Interviewer: The target is a YCII-related domain-containing protein from Actinomycetota. Its site combines a helical face, neighbouring loops and a few strand residues, and the binder is a nanobody.

Target sequence: MAKYVLLYQGGSVPQTPEEGKKVTDAWMAWFGAAGDAILDPGNAFGAESAEGADIPPSRVNGYTIVKADSSDQVEGLLKGHPHLSAGGRIEIHETVDM

Starting nanobody: QVQLVESGGGLVQAGDSLRLACAASGITLRYLSMGWFRQAPGKEREYIARITASTGTTYYADSVKGRYTISRDNAKNTAYLQMNSLKPEDTANYYCAATVGNIGTPGEEGYSYWGQGTQVTVSS

Folding the sequences together gives this model.
Amino acid sequence: MAKYVLLYQGGSVPQTPEEGKKVTDAWMAWFGAAGDAILDPGNAFGAESAEGADIPPSRVNGYTIVKADSSDQVEGLLKGHPHLSAGGRIEIHETVDM
Amino acid sequence: QVQLVESGGGLVQAGDSLRLACAASGITLRYLSMGWFRQAPGKEREYIARITASTGTTYYADSVKGRYTISRDNAKNTAYLQMNSLKPEDTANYYCAATVGNIGTPGEEGYSYWGQGTQVTVSS
């Protein structure tokens, strides 16, 4: 099994408490379905800053860490993911040297 | 049927300690960020503490920093607020709340699951 870092970009923000609850419930359902694959449920990020070379900002707004046997298995896990339903994008990064 | 139920409130004297508990049912706290709020009579609700699901990182309002400690016991599906060196100004109805940290909505509006509250009264 390998560790995969999921980086979240974009996605809509809930505009009402009722929408917020629906999105929260969808995340909880996804975590439940992913089960033991969840290594770190993650969190949203605050402000982004950078040091070093002048390259474009990542625009990443949150993360989750999962384990899986392959990137294909991760893609299957992401079917119906609440961030995708919110119109967002998920970058999948396999770590090396687990 | 998500429920958060606070307990441990009561009447105490200044300088005393209390430990509040927030027991969850119908949902696992493992994936949830937990927060504590309080509302004194005639005042707006104050966000006083939180603990994240991801790293267990804690945050405290200045009014309680150094006196209150938030914690969680995921095996018991319960969050706690240890309140030390209580002052009459700490008199309030105390609420626990929970949300998924991935959504990123700050403050009270970002919390989707709420308890009913438990009263803490600190006499001088």

How do they meet?

Designer: All structures and binding outcomes here are computed, not measured. Numbering runs sequentially along each chain, without an antibody scheme. The binder's CDR1 loop covers target Met28 and Phe31, and CDR2 lies against target Gly42. CDR3 packs along the helix around target Thr24 and Trp27 and hydrogen-bonds to nearby backbone. Each step edits the best design so far, called the reference.

Interviewer: What comes of the first step, N102S with Y113S?

Designer: It is expected to be a much weaker binder. In the reference, binder Asn102 rests on target Trp27 and hydrogen-bonds to the backbone of Pro41 and Tyr63, while binder Tyr113 bonds to target Asp25. Serines may be too short for these roles, though the variant has no reliable pose to inspect.

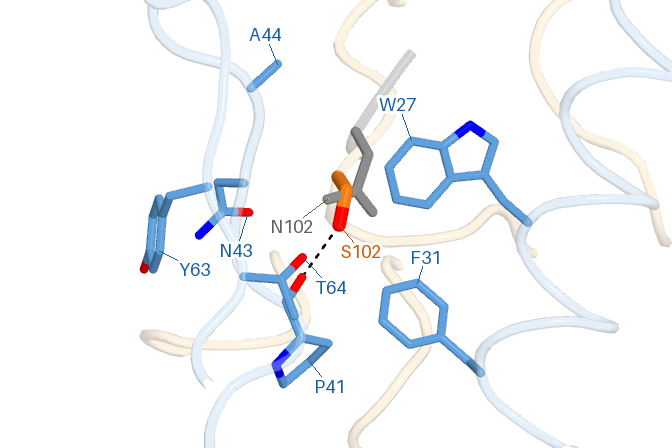
N102S near target Trp27, Pro41 and Tyr63, with the old side chain gray, the new one orange and target residues blue. Here and below, any dashes link polar atoms that lie close in one sampled model; some don't hold up in repeat predictions, and the text doesn't count them.

Interviewer: And L32F, S54T and N102L?

Designer: They score far below the reference, and their placement is uncertain. Leucine is about the size of asparagine but lacks its amide, so it cannot offer side-chain hydrogen bonds to the target backbone. The added bulk beside target Met28 and Gly42 could also contribute.

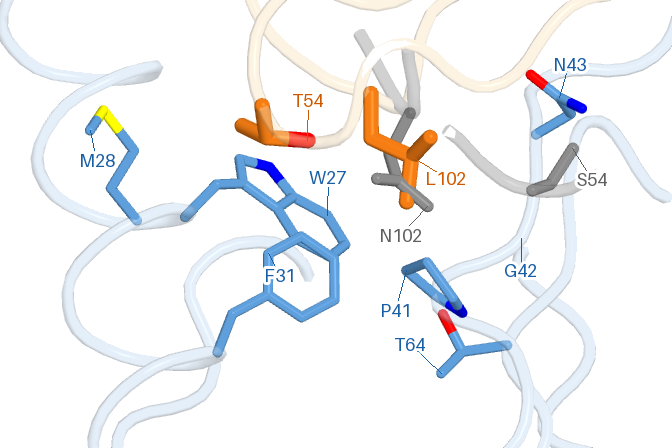
N102L and S54T near target Trp27, Pro41 and Gly42.

Interviewer: What about Y31D, L32T and G101R?

Designer: That set is predicted to be very harmful. Binder Tyr31 and Leu32 normally cover a greasy patch formed by target Met28, Phe31, Ile38 and Pro41. No dependable complex emerges, but small polar replacements probably suit that patch poorly, and arginine may crowd the glycine's position.

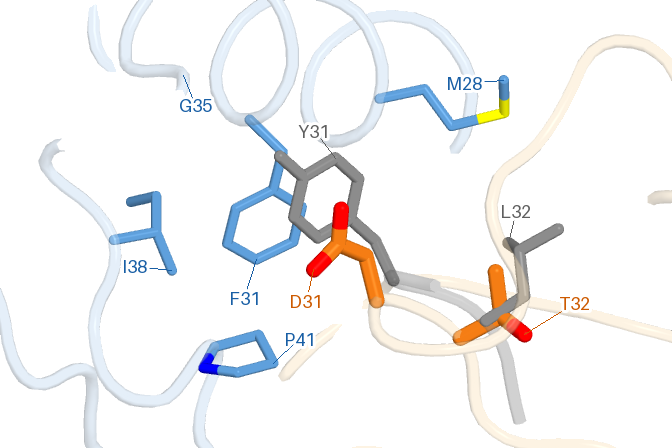
Y31D and L32T beside target Met28, Phe31 and Ile38.

Interviewer: How do Y31I and Y113R fare?

Designer: They are expected to reduce affinity. Isoleucine stays hydrophobic but gives up a broad ring. Arginine could pair with target Asp25, yet it replaces the ring lying on target Lys21 and Thr24. With the pose unresolved, lost packing is only a guess.

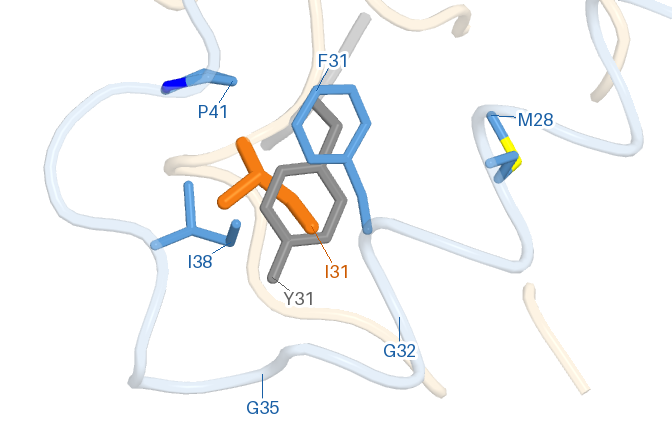
Y31I among target Met28, Phe31, Ile38 and Pro41.

Interviewer: What follows from L32Y, V100Y and Y113N?

Designer: A far weaker binder is expected. Binder Val100 fits against target Thr24, Trp27 and Met28, and binder Leu32 shares that methionine. Two tyrosines may overfill the space, although there is no trustworthy pose to confirm it.

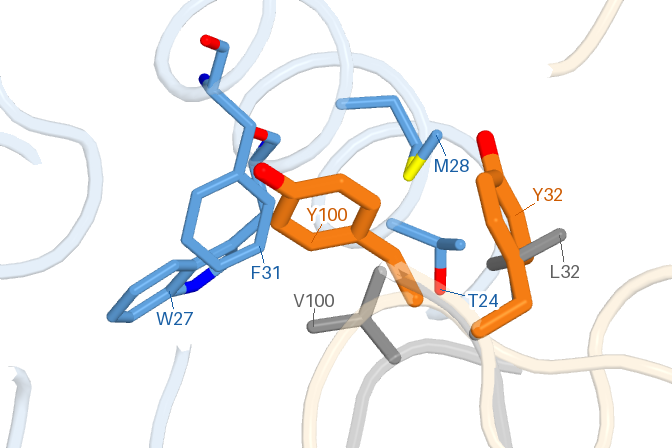
V100Y and L32Y laid onto the reference pose, by target Thr24, Trp27 and Met28.

Interviewer: And G101R paired with Y113H?

Designer: The pair scores far below the starting design, which remains the reference. Binder Gly101 comes close enough to target Ala44 for their backbones to hydrogen-bond. The variant cannot be placed with confidence, but a long side chain plausibly obstructs that approach. Histidine's share is unknown.

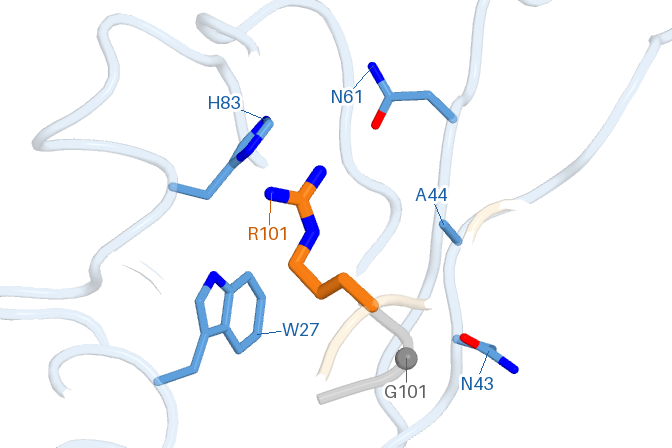
G101R near target Trp27, Asn43 and Ala44.

Interviewer: What do Y31F, G104R and P106T do?

Designer: They are expected to enhance affinity, and this becomes the reference. Where binder Gly104 only grazes target Ala44, Arg104 hydrogen-bonds to the backbone of target Gly10 and Gly11 and lies against Val13 and Asn61. Binder Phe31 keeps most of the tyrosine's packing, and position 106 makes no lasting contact either way. The arginine's reach is a plausible cause, but it is not isolated.

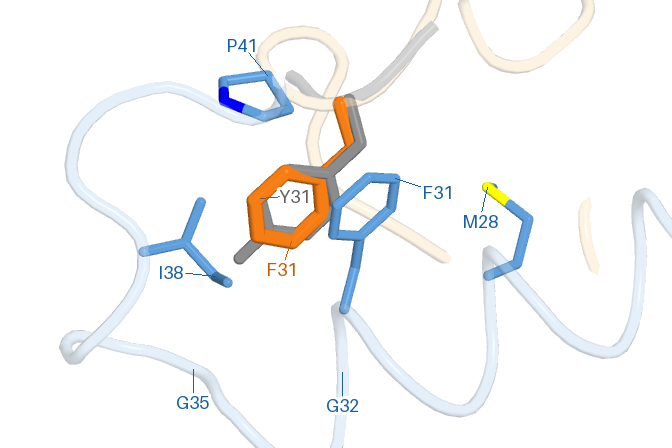
Y31F against target Phe31, Ile38 and Pro41.

Interviewer: From there, what about F31V and T99N?

Designer: They are predicted to be strongly harmful. Binder Val31 still touches target Phe31 and Pro41 but loses Ile38, suggesting that it is too small for the patch. Binder Asn99 has no steady partner, and binder Tyr113 loses its bond to target Asp25.

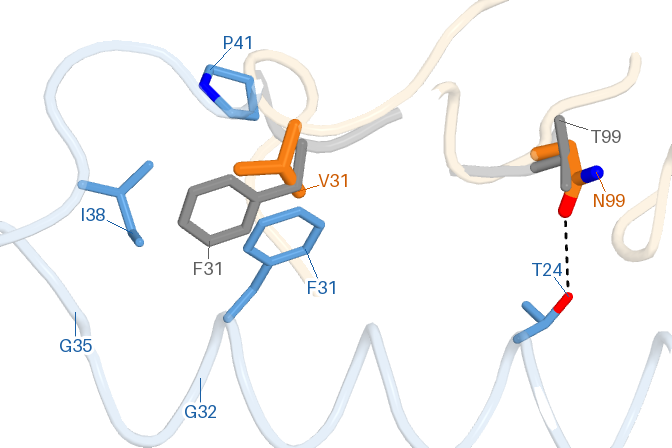
F31V and T99N with target Thr24, Phe31, Ile38 and Pro41.

Interviewer: How about L32R, T52R and S54G?

Designer: That variant scores far below the reference and has no convincing pose. It puts long, charged side chains beside target Met28 and Asn43 and removes the serine resting on target Gly42. Crowding or buried charge could be responsible.

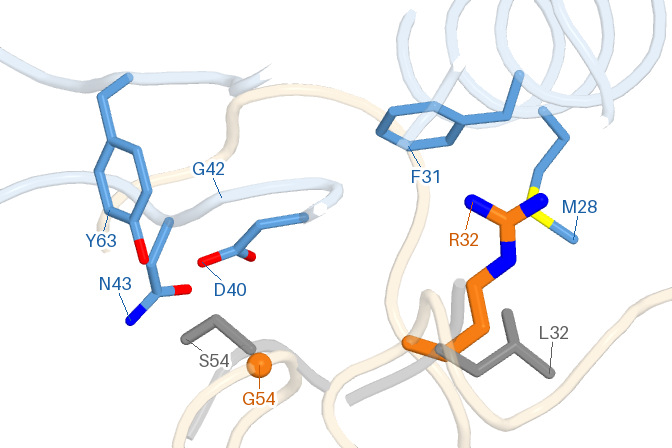
S54G and L32R laid onto the reference pose, near target Met28 and Gly42.

Interviewer: And R30S, I103V and R104L?

Designer: These are expected to reduce affinity sharply. Binder Ser30 loses the arginine's bond to the backbone of target Ile38, and binder Val103 only skims target Val23. Binder Leu104 still packs but no longer bonds to target Gly10 and Gly11. CDR1 packing also thins, so several losses may add up.

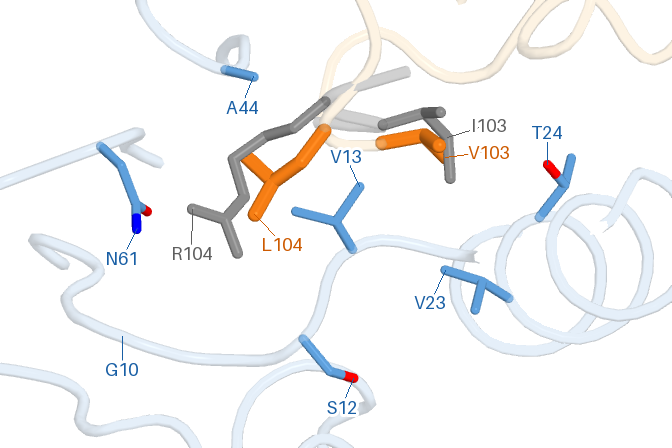
R104L and I103V near target Gly10, Val13 and Val23.

Interviewer: What happens with R104K, T105N and Y113N?

Designer: They are predicted to be harmless but bring no gain, so the reference stays. Binder Lys104 loses the arginine's backbone bonds, Asn105 makes no stable contact, and Asn113 merely brushes the target helix. New bonds from binder Arg30 to target Gly35, and from binder Ser54 to target Asp40 and Tyr63, may compensate. Neither Arg104 nor Tyr113 seems indispensable to the binder.

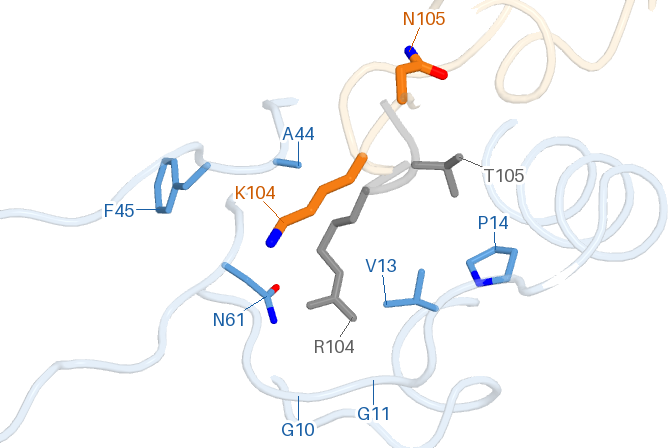
R104K and T105N by target Gly10, Gly11 and Val13.

Interviewer: What of T99R with E109S?

Designer: This is expected to be a stronger binder, and both edits carry forward. Neither new residue touches the target consistently. Binder Ile103 regains packing on target Trp27 while other contacts lapse, so the contacts do not really explain the gain.

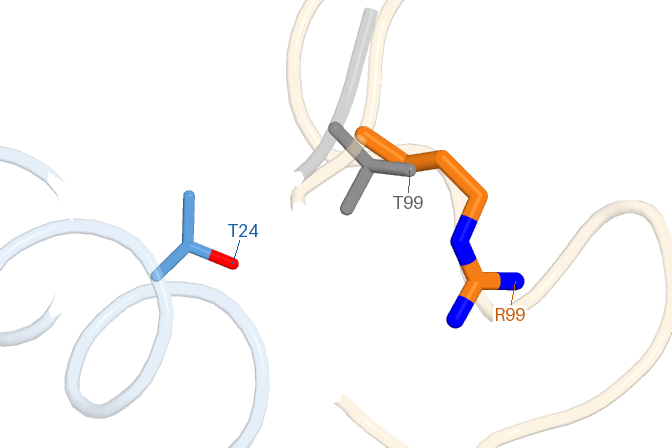
T99R beside target Thr24.

Interviewer: And S33G with T52N?

Designer: They are predicted to be helpful, giving a new reference. Binder Thr52 scarcely reaches target Asn43, whereas Asn52 hydrogen-bonds to it, as amides readily do. Binder Ser54 also gains bonds to target Asp40 and Tyr63. Binder Gly33 has no steady contact but might make room for CDR2 to settle.

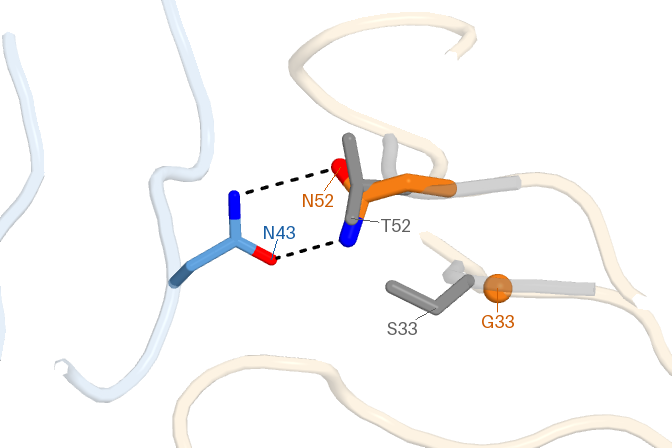
T52N and S33G around target Asn43.

Interviewer: How do F31Y and L32F compare?

Designer: They score about level with the reference and are not kept. Binder Tyr31 adds a bond to the backbone of target Gly35 but leaves Met28, while binder Phe32 covers target Met28 and Phe31. The patch appears to accept these aromatic side chains without rewarding them.

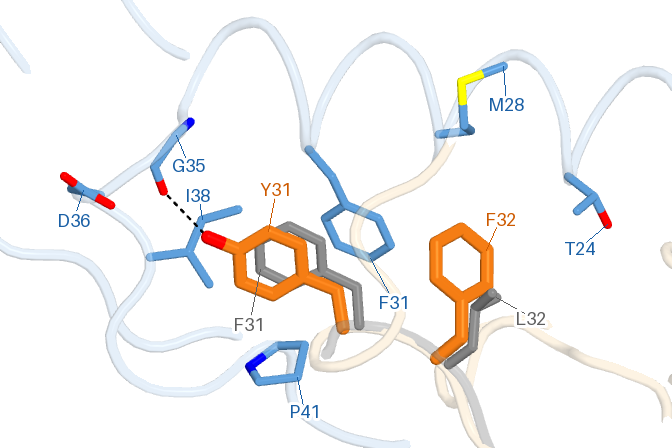
F31Y and L32F by target Met28, Phe31 and Gly35.

Interviewer: What if F31Y comes with L32V and N52T?

Designer: Then a much weaker binder is expected. Binder Val32 falls short of target Met28, and binder Thr52 touches target Asn43 without bonding. Binder Gly101 and Asn102 also lose their bonds to the target backbone. Since the previous step tolerates F31Y, the other edits are likelier causes.

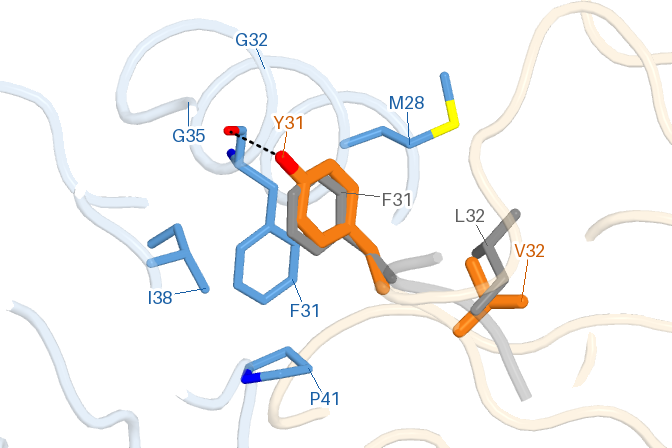
F31Y and L32V near target Met28, Phe31 and Ile38.

Interviewer: Where do R30K and N102S land?

Designer: They score below the reference. Binder Lys30 keeps the charge but loses the bond to target Ile38, so arginine's shape may matter. Binder Ser102 retains target Trp27 and the Tyr63 backbone bond, but drops the bonds to Pro41 and Thr64. A short hydroxyl seems to do only part of the amide's job.

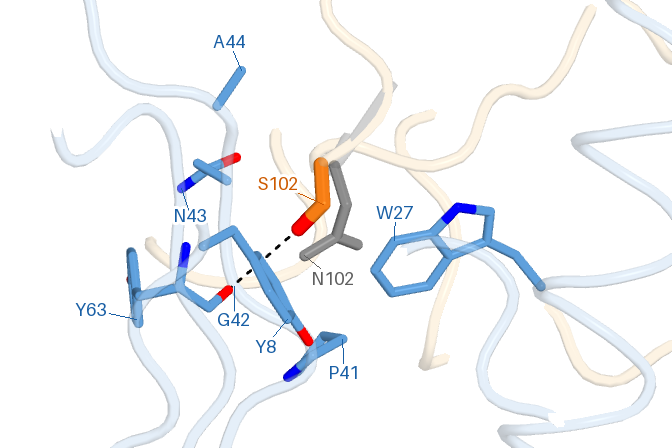
N102S among target Trp27, Pro41 and Tyr63.

Interviewer: And R104G with Y113I?

Designer: Together they are predicted to be very harmful. Binder Gly104 gives up the bonds to target Gly10 and Gly11, and binder Ile113 loses target Lys21 and Asp25. Binder Phe31 and Leu32 also leave target Met28, and binder Gly101 loses its backbone bond. That wider loosening may explain why this pair costs so much when lysine and asparagine at the same positions are tolerated.

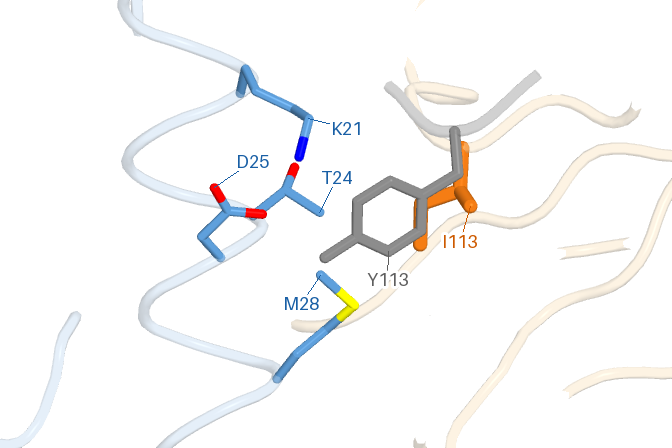
Y113I beside target Lys21, Thr24, Asp25 and Met28.

Interviewer: Which design is best overall?

Designer: The one carrying Y31F, S33G, T52N, T99R, G104R, P106T and E109S. It is expected to be a far stronger binder than the start, and its interface is confidently modelled.

Final sequence: QVQLVESGGGLVQAGDSLRLACAASGITLRFLGMGWFRQAPGKEREYIARINASTGTTYYADSVKGRYTISRDNAKNTAYLQMNSLKPEDTANYYCAARVGNIRTTGESGYSYWGQGTQVTVSS

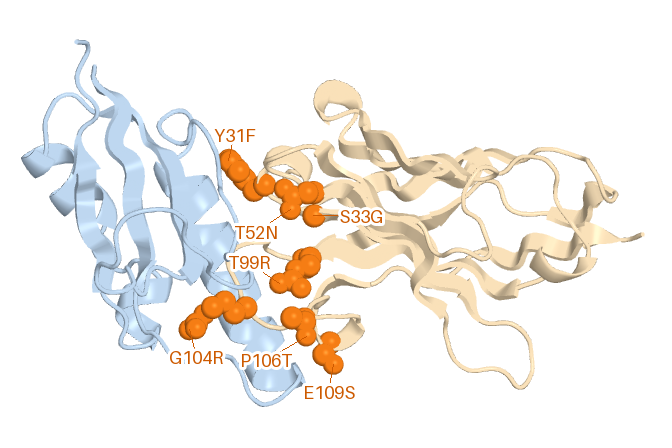
The whole final complex, with the target pale blue, the binder pale orange and side chains that differ from the start as orange spheres.

Interviewer: So what does this target want from a binder?

Designer: The predictions favor hydrophobic cover for its helix and hydrogen bonds to its loops. That means an aromatic ring at binder position 31, leucine or phenylalanine at 32 against target Met28, and binder Val100 and Ile103 around target Trp27. Binder Gly101 and Asn102 bond to exposed target backbone, as do binder Arg30 and Arg104. Small polar residues, binder Asn52 and Ser54, suit target Asn43 and Asp40. Binder Tyr113 adds helix contact, though it and Arg104 can be replaced in at least one combination.

Because the edits come in groups, individual roles remain inferences. Still, the predictions argue against small or charged residues at binder positions 31 and 32, bulk at 100 and 101, and losing the amide at 102.